# Editing a nanobody against the nickel incorporation protein HypA

The target, HypA from Gammaproteobacteria: MHESGLITALLRQVEAQARAASASRVVGIELWVGALCGFSEAHLREHFAHEAQGSLAENAMLSVACSEDITHPDAAHLMLRSIEIR

The starting nanobody: QVQLQESGGGLVQPGGSLRLSCAASGDVSSIIIVGWYRQSPGKQRELVATINTGGITAHVYSVKGRFTISRENAKNAWYLQMNSLKPEDTGVYYCHAALRGGPASWGQGTQVTVSS

Predicted complex (target, then binder):
């Protein structure tokens, strides 16, 4: 699974939610990382910072919750939980 | 067409809590995002929080950590839990539904008053 593709998809979800709310900026993002996702938190933060440059979510604060429950229905996924908008 | 009905507003002291409810009827399968907006006297209606069909939420900074939007799919109902209320939260709160393929729907609003 390609990490940059996951971040691109995440940013599309973030932008869609912000646009639906008529927001001008995204200042915070809450993420949940499934136990089987394989995405390290450090890599997630690094790729997000790079991909978000120039977007509505540039410099947004990431809050990352990492699950240890391998039986969770979404254990293999990176999930967007919420955004903080302005 | 979707009809929205808010409830749960009232008078509360600073630091108190209220839970707003929004019930939808009509073509509810067309709803793609539900939001809560508020309007203070003399000001424009502003967004408070939204939730989409996938459960992804958005909120403005001024309510961070104090307000939580949620939904109950089985009842076609959405909620705004408002904690640690402040006088500046006073206003009319409106439920809003963005619809697939049509103009958005608004509720009539419910008054929230936070005063000492």
């Amino acid at each position: 699974m390609h990490e940059s593709g996951l971040i691109t998809a995440l940013l599309r979800q973030v932008e869609a939610q912000a646009r639906a709310a008529s927001a001008s900026r995204v200042v915070g993002i809450e993420l949940w990382v499934g136990a089987l996702c394989g995405f390290s938190e450090a890599h997630l933060r690094e790729h997000f910072a790079h991909e978000a440059q120039g977007s509505l979510a540039e410099n947004a604060m990431l809050s990352v919750a990492c699950s240890e429950d391998i039986t969770h229905p979404d254990a293999a996924h990176l999930m967007l939980r919420s955004i903080e908008i302005r | 067409q979707v009809q929205l009905q808010e409830s749960g507003g009232g008078l509360v002291q600073p630091g108190g809590s209220l839970r707003l409810s929004c019930a939808a009827s009509g073509d509810v399968s067309s709803i793609i995002i539900v939001g809560w907006y508020r309007q203070s006297p003399g000001k424009q209606r502003e967004l408070v929080a939204t939730i989409n069909t996938g459960g992804i939420t958005a909120h403005v900074y001024s309510v961070k950590g104090r307000f939580t939007i949620s939904r109950e799919n089985a009842k076609n109902a959405w909620y705004l839990q408002m904690n640690s209320l402040k006088p500046e939260d006073t206003g009319v709160y409106y439920c809003h539904a963005a619809l697939r393929g049509g103009p958005a729907s608004w509720g009539q609003g419910t008054q929230v008053t936070v005063s000492s």

The site on HypA combined a helix, bearing Q13, Q17, A20 and A21, with strand residues, chiefly L80 to R86. Numbering runs sequentially along each chain, without an antibody scheme. At the start, the nanobody's CDR2 residues T57 and H59 formed backbone hydrogen bonds with target R81, I83 and I85, while its T50, N52 and I56 hydrogen-bonded to target Q17. From the framework, L47 rested on target A21 and I85, Y61 lay against E84, and K64 formed a salt bridge with E84.

Every structure, and every gain, loss or tie in binding, was computed rather than measured. Each variant was made from, and compared with, the best design so far, called the parent sequence.

## H59F

Predicted binding after H59F, in CDR2, was weaker. Phenylalanine kept the backbone bonds to target I83 and I85 but lost histidine's additional hydrogen bond to the I83 backbone and its packing on E84. New contacts from binder I56 to target Q17, and from the Y61 backbone to target I85, apparently did not compensate.

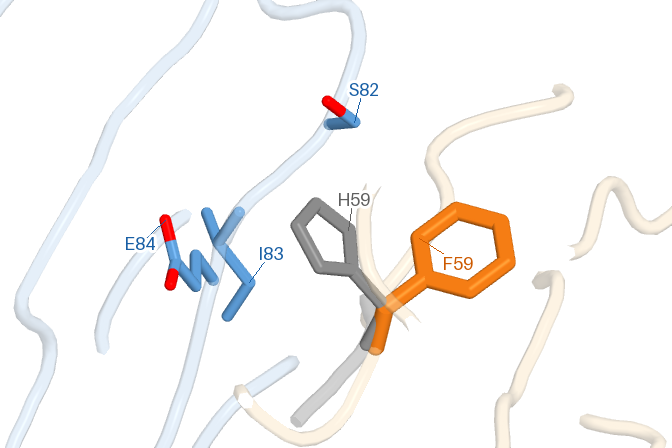
H59F beside target S82, I83 and E84, with the old side chain gray, the new one orange and target residues blue. Throughout, dashed lines are the polar contacts of just the one model drawn; a bond that most other predictions lack is treated as absent in the text.

## N52D and A58P

Modeled together, the CDR2 edits N52D and A58P appeared to impair binding severely, and no reliable complex emerged. N52 had hydrogen-bonded to target Q17, and A58 had touched target I83. Aspartate adds a charge and proline constrains the backbone, so either could have been responsible.

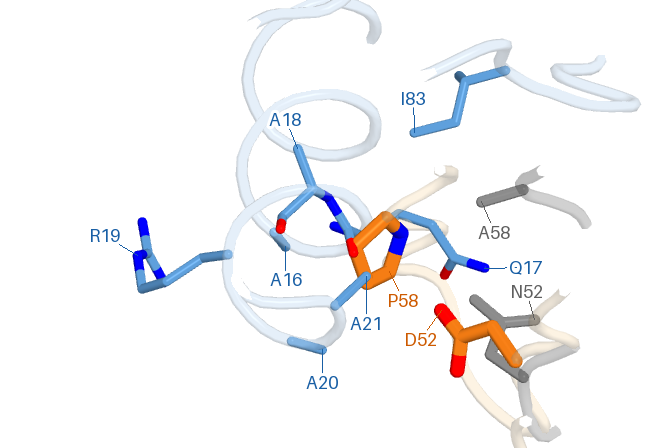
N52D and A58P laid onto the parent's pose, near target Q17, A20, A21 and I83.

## I33P and H59G

The variant with I33P and H59G was expected to bind far less avidly than the parent sequence, and its placement was uncertain. In CDR1, I33 had rested on target A20, while H59 had paired with the target strand. Both proline and glycine tend to destabilize strands, but their effects were not separated.

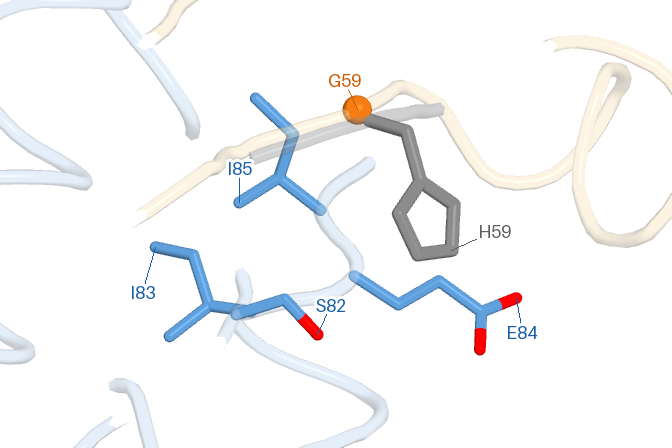
H59G near target S82, I83, E84 and I85.

## I33V and I56S

Computed binding after I33V and I56S was much weaker, with no dependable pose. Valine shortened the side chain that had met target A20, and serine removed the hydrophobic bulk that had covered target L80. The second was the larger chemical change, though this pair could not assign blame.

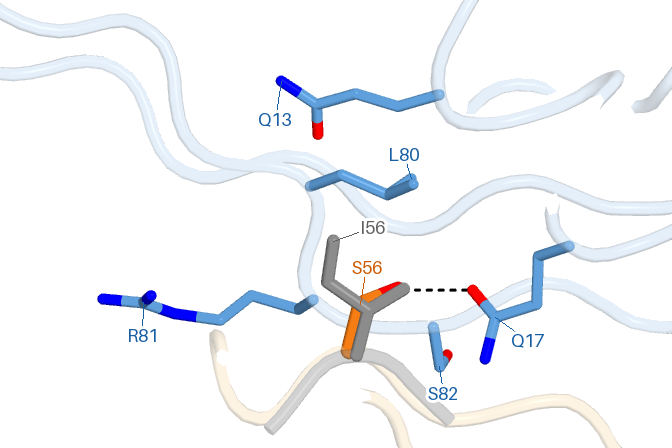
I56S near target Q13, Q17 and L80.

## T57L

T57L, modeled alone, appeared to impair binding. Leucine preserved the backbone bonds to target R81 and I83 and added packing on S82, so the contacts did not explain the decline. Threonine branches at its beta carbon, a shape that favors strands, and losing that branch may have mattered.

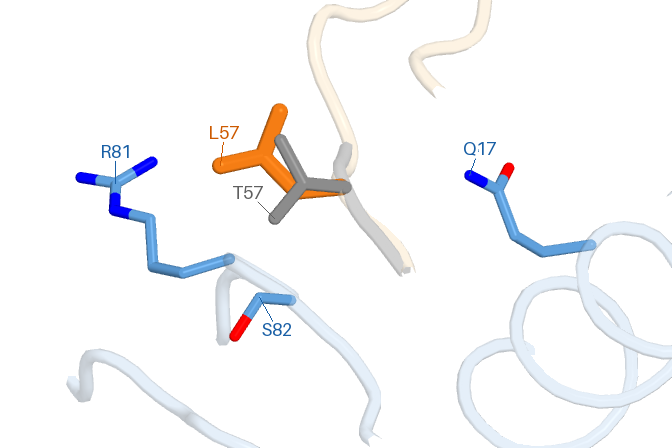
T57L near target Q17, R81 and S82.

## I56V and H59M

The I56V and H59M variant was predicted to bind less avidly than the parent sequence. Valine still reached target L80, kept the backbone bond to Q17 and also packed against Q17. Methionine maintained the strand pairing but lost histidine's extra bond to target I83 and its contact with E84. That resembled H59F, although valine may have contributed too.

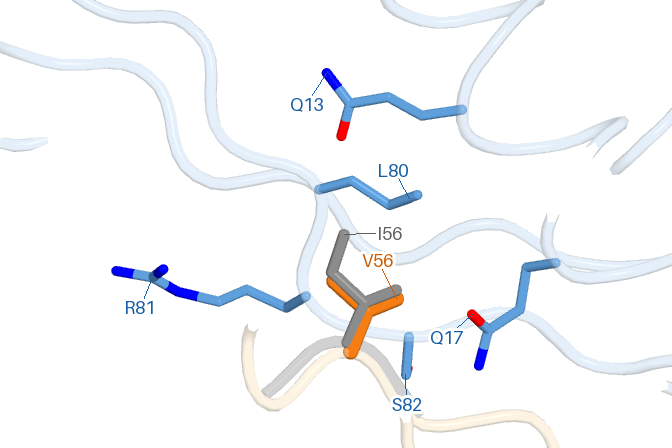
I56V near target Q13, Q17 and L80.

## A58V

Predicted binding after A58V was stronger, and this variant became the parent sequence. Alanine had touched target I83, whereas valine reached both I83 and I85, plausibly fitting their hydrophobic surface better. Binder V60 now met target I85, the Y61 backbone bonded to I85, and I56 packed on Q17. The gain came even though T50 and N52 lost their hydrogen bonds to target Q17.

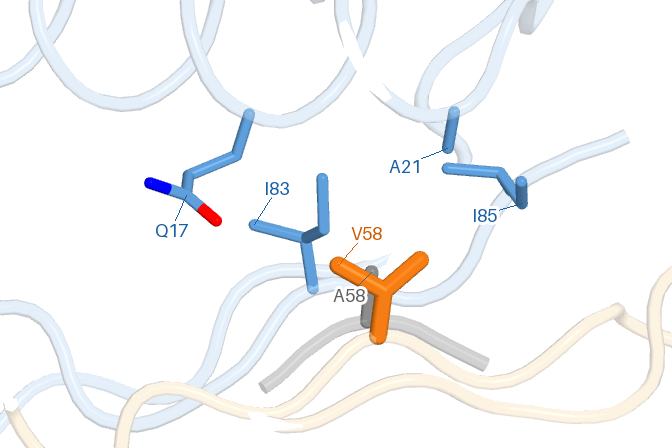
A58V among target Q17, A21, I83 and I85.

## G55S and I56G

In the model, combining G55S with I56G in CDR2 sharply impaired binding and left no convincing arrangement. G55 had only grazed target R81, but I56 had packed on Q17 and L80. Glycine removed that side chain entirely, while serine at 55 may have restricted the loop's shape.

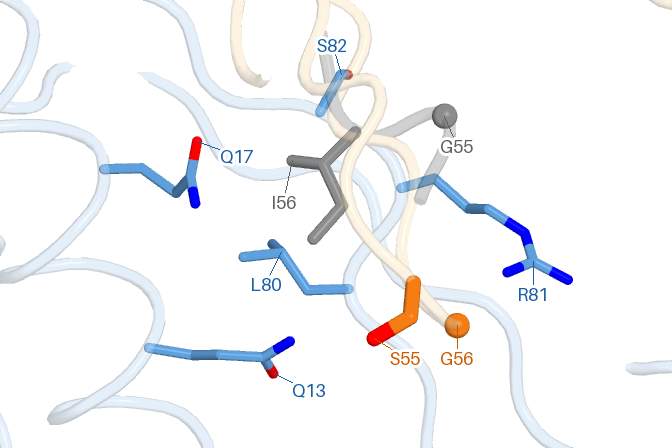
G55S and I56G laid onto the parent's pose, near target Q17, L80 and R81.

## I56Y and H59M

The variant carrying I56Y and H59M was expected to bind far less avidly and could not be placed with confidence. Tyrosine may have been too bulky for isoleucine's place against target Q17 and L80. H59 had supplied backbone bonds to target I83 and I85, and its replacement could also have played a part.

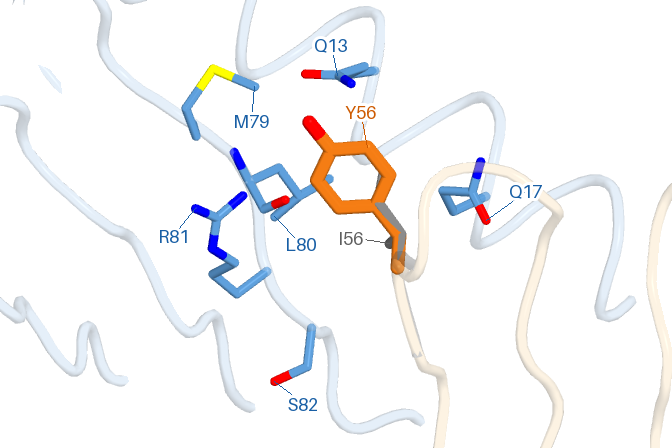
I56Y laid onto the parent's pose, near target Q13, Q17 and L80.

## V58A and P103R

Computed binding after V58A and P103R was much weaker. Alanine still touched target I83 and I85, and the bonds from T50 and N52 to target Q17 returned, but V60 and the Y61 backbone lost hold of I85. This largely reversed the changes seen with A58V. Position 103, in CDR3, made no consistent target contact as either residue, though an indirect effect remained possible.

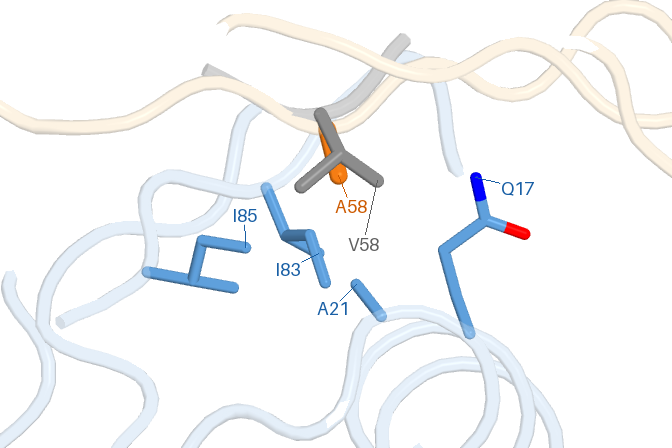
V58A among target Q17, A21, I83 and I85.

## V58S

Modeled by itself, V58S appeared to impair binding greatly. Serine stayed against target I83 and I85, and binder T50, N52 and I56 regained hydrogen bonds to Q17. A small polar group was probably a poor partner for the isoleucines, suggesting that hydrophobic fit here mattered more than those bonds.

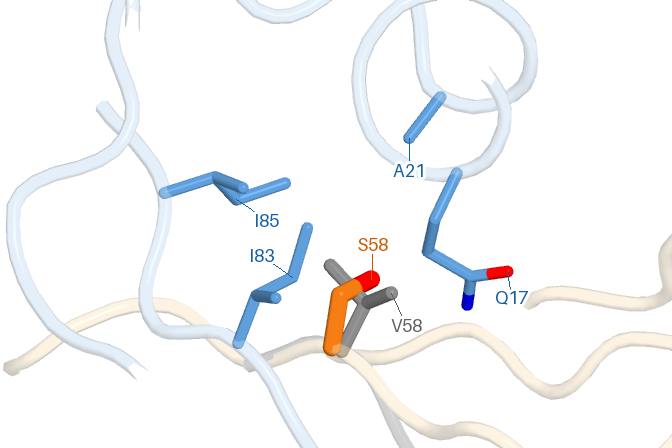
V58S among target Q17, A21, I83 and I85.

## I33L and V58E

The I33L and V58E variant was predicted to bind far less avidly than the parent sequence, and it yielded no trustworthy complex. I33 had no lasting target contact in this parent, whereas V58 sat on target I83 and I85. Burying a charge there was the likelier problem, although it was not tested alone.

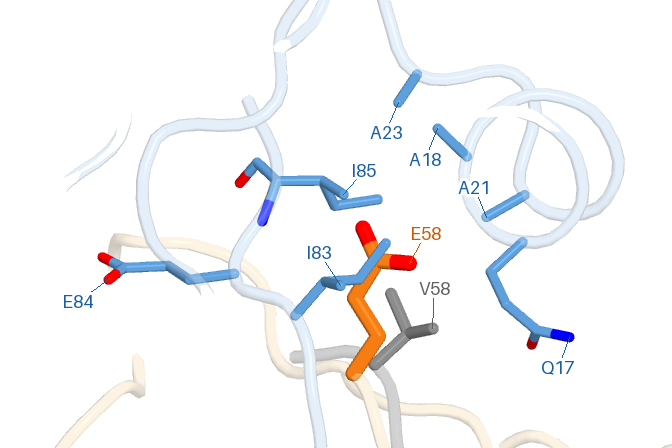
V58E laid onto the parent's pose, near target Q17, A21, I83 and I85.

## H59K

Predicted binding after H59K was about the same, and the parent sequence was retained. Lysine kept the backbone bonds to target I83 and I85 and added packing on E84, but formed no salt bridge despite its opposite charge. Binder L47 lost contact with target A21, perhaps offsetting any benefit.

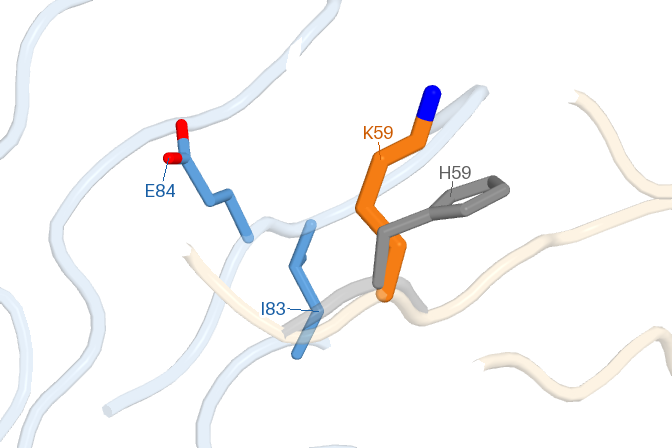
H59K beside target I83 and E84.

## I56S

Modeled without a partner edit, I56S appeared to impair binding severely. Serine hydrogen-bonded to target Q17, and binder V58 gained contact with Q17, but isoleucine's packing on Q17 and L80 disappeared. A polar bond seemed a poor substitute for that hydrophobic cover.

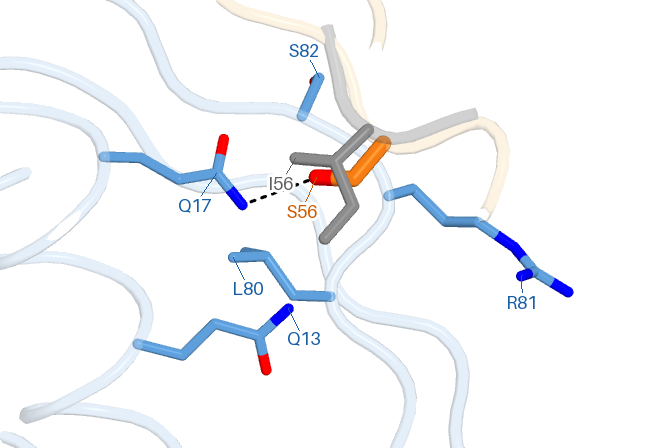
I56S near target Q13, Q17 and L80.

## T57I and H59F

The variant with T57I and H59F was expected to bind more avidly, and it became the parent sequence. Both positions kept their backbone bonds. I57 added packing on target S82, F59 on I83 and E84, and binder Y61 reached R86. Leucine at 57 had also touched S82, so isoleucine's strand-favoring branch may have been the useful difference, but the pair could not establish that.

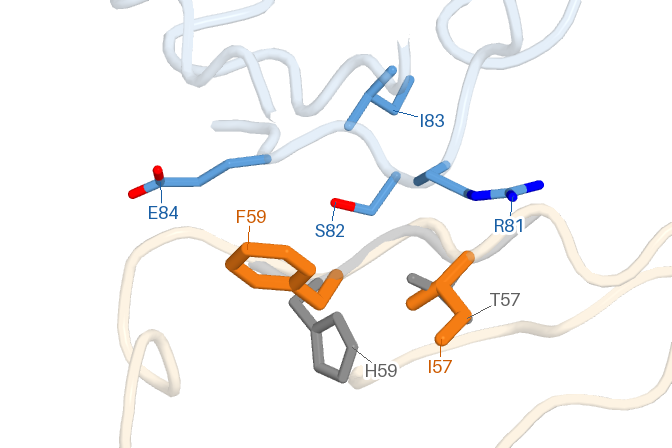
T57I and H59F along target R81, S82, I83 and E84.

## F59H

Computed binding after the reversion F59H was weaker. Histidine retained the strand pairing and the contact with target E84 but lost the packing on I83. Phenylalanine therefore helped in this setting, although it had hurt the starting design. Its value apparently depended on its neighbors, now I57 and V58, and on whether the ring could pack against the target.

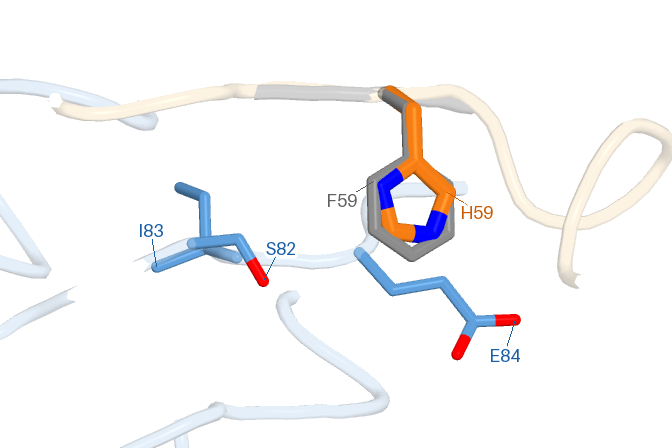
F59H beside target S82, I83 and E84.

## I56Y

I56Y, this time modeled alone, appeared to impair binding greatly, with no credible pose. Isoleucine had rested on target L80. Since tyrosine fared as badly as serine had, the position probably needed a compact hydrophobic side chain.

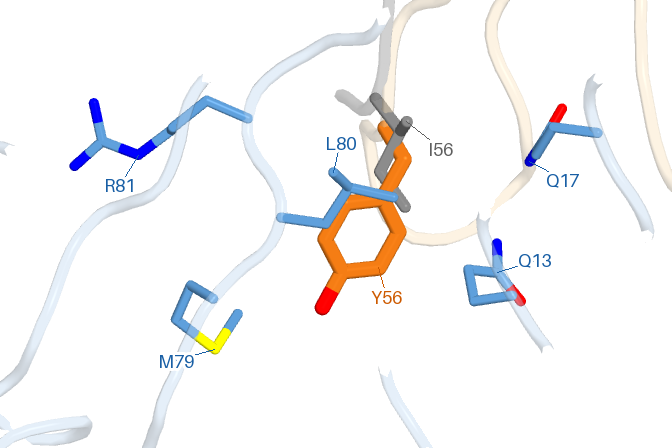
I56Y laid onto the parent's pose, near target Q13, Q17 and L80.

## I33K

The I33K variant was predicted to bind more avidly than the parent sequence, and the edit was kept. Isoleucine at this CDR1 position had made no persistent target contact, and lysine only brushed target A20. The contacts did not account for the gain, though lysine may suit a partly exposed position better.

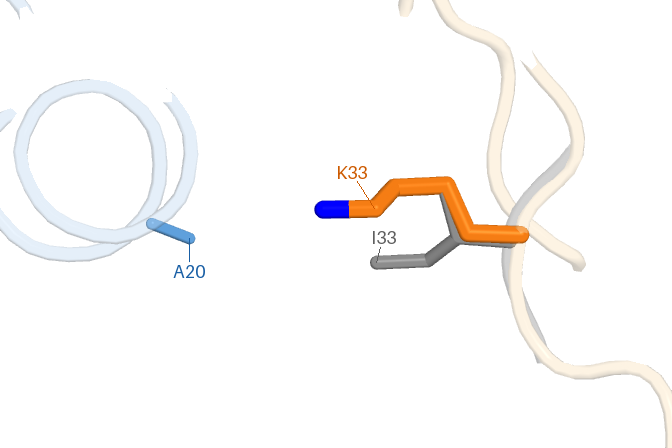
I33K near target A20.

## The final design

The best design overall: QVQLQESGGGLVQPGGSLRLSCAASGDVSSIIKVGWYRQSPGKQRELVATINTGGIIVFVYSVKGRFTISRENAKNAWYLQMNSLKPEDTGVYYCHAALRGGPASWGQGTQVTVSS

It carried I33K, T57I, A58V and H59F. Its predicted binding was far better than that of the starting nanobody, and its interface was modeled with confidence.

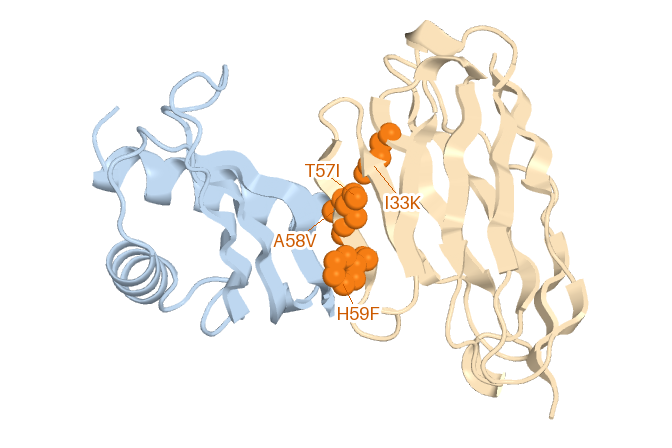
The final complex, with the target pale blue, the binder pale orange and side chains that differ from the start shown as orange spheres.

## What HypA wants from a binder

The predictions favored a CDR2 that paired with the target strand, using the backbones of binder positions 57, 59 and 61 to bond with target R81, I83 and I85. Along this stretch they favored a compact hydrophobe at 56, with isoleucine covering target L80 and Q17, and valine at 58 against I83 and I85. Isoleucine at 57 and phenylalanine at 59 did well together once V58 was present. Framework Y61 packed on target E84 and R86, and K64 paired with E84, but neither was tested by an edit. Lysine was favored at 33 for unclear reasons.

The predictions disfavored serine or tyrosine at 56, a smaller or polar residue at 58, and leucine in place of threonine at 57. Proline or glycine introduced along the pairing strand, and a charge at 58, also looked risky, though these came only in paired edits. Trading hydrophobic packing for hydrogen bonds to target Q17 was consistently predicted to weaken binding.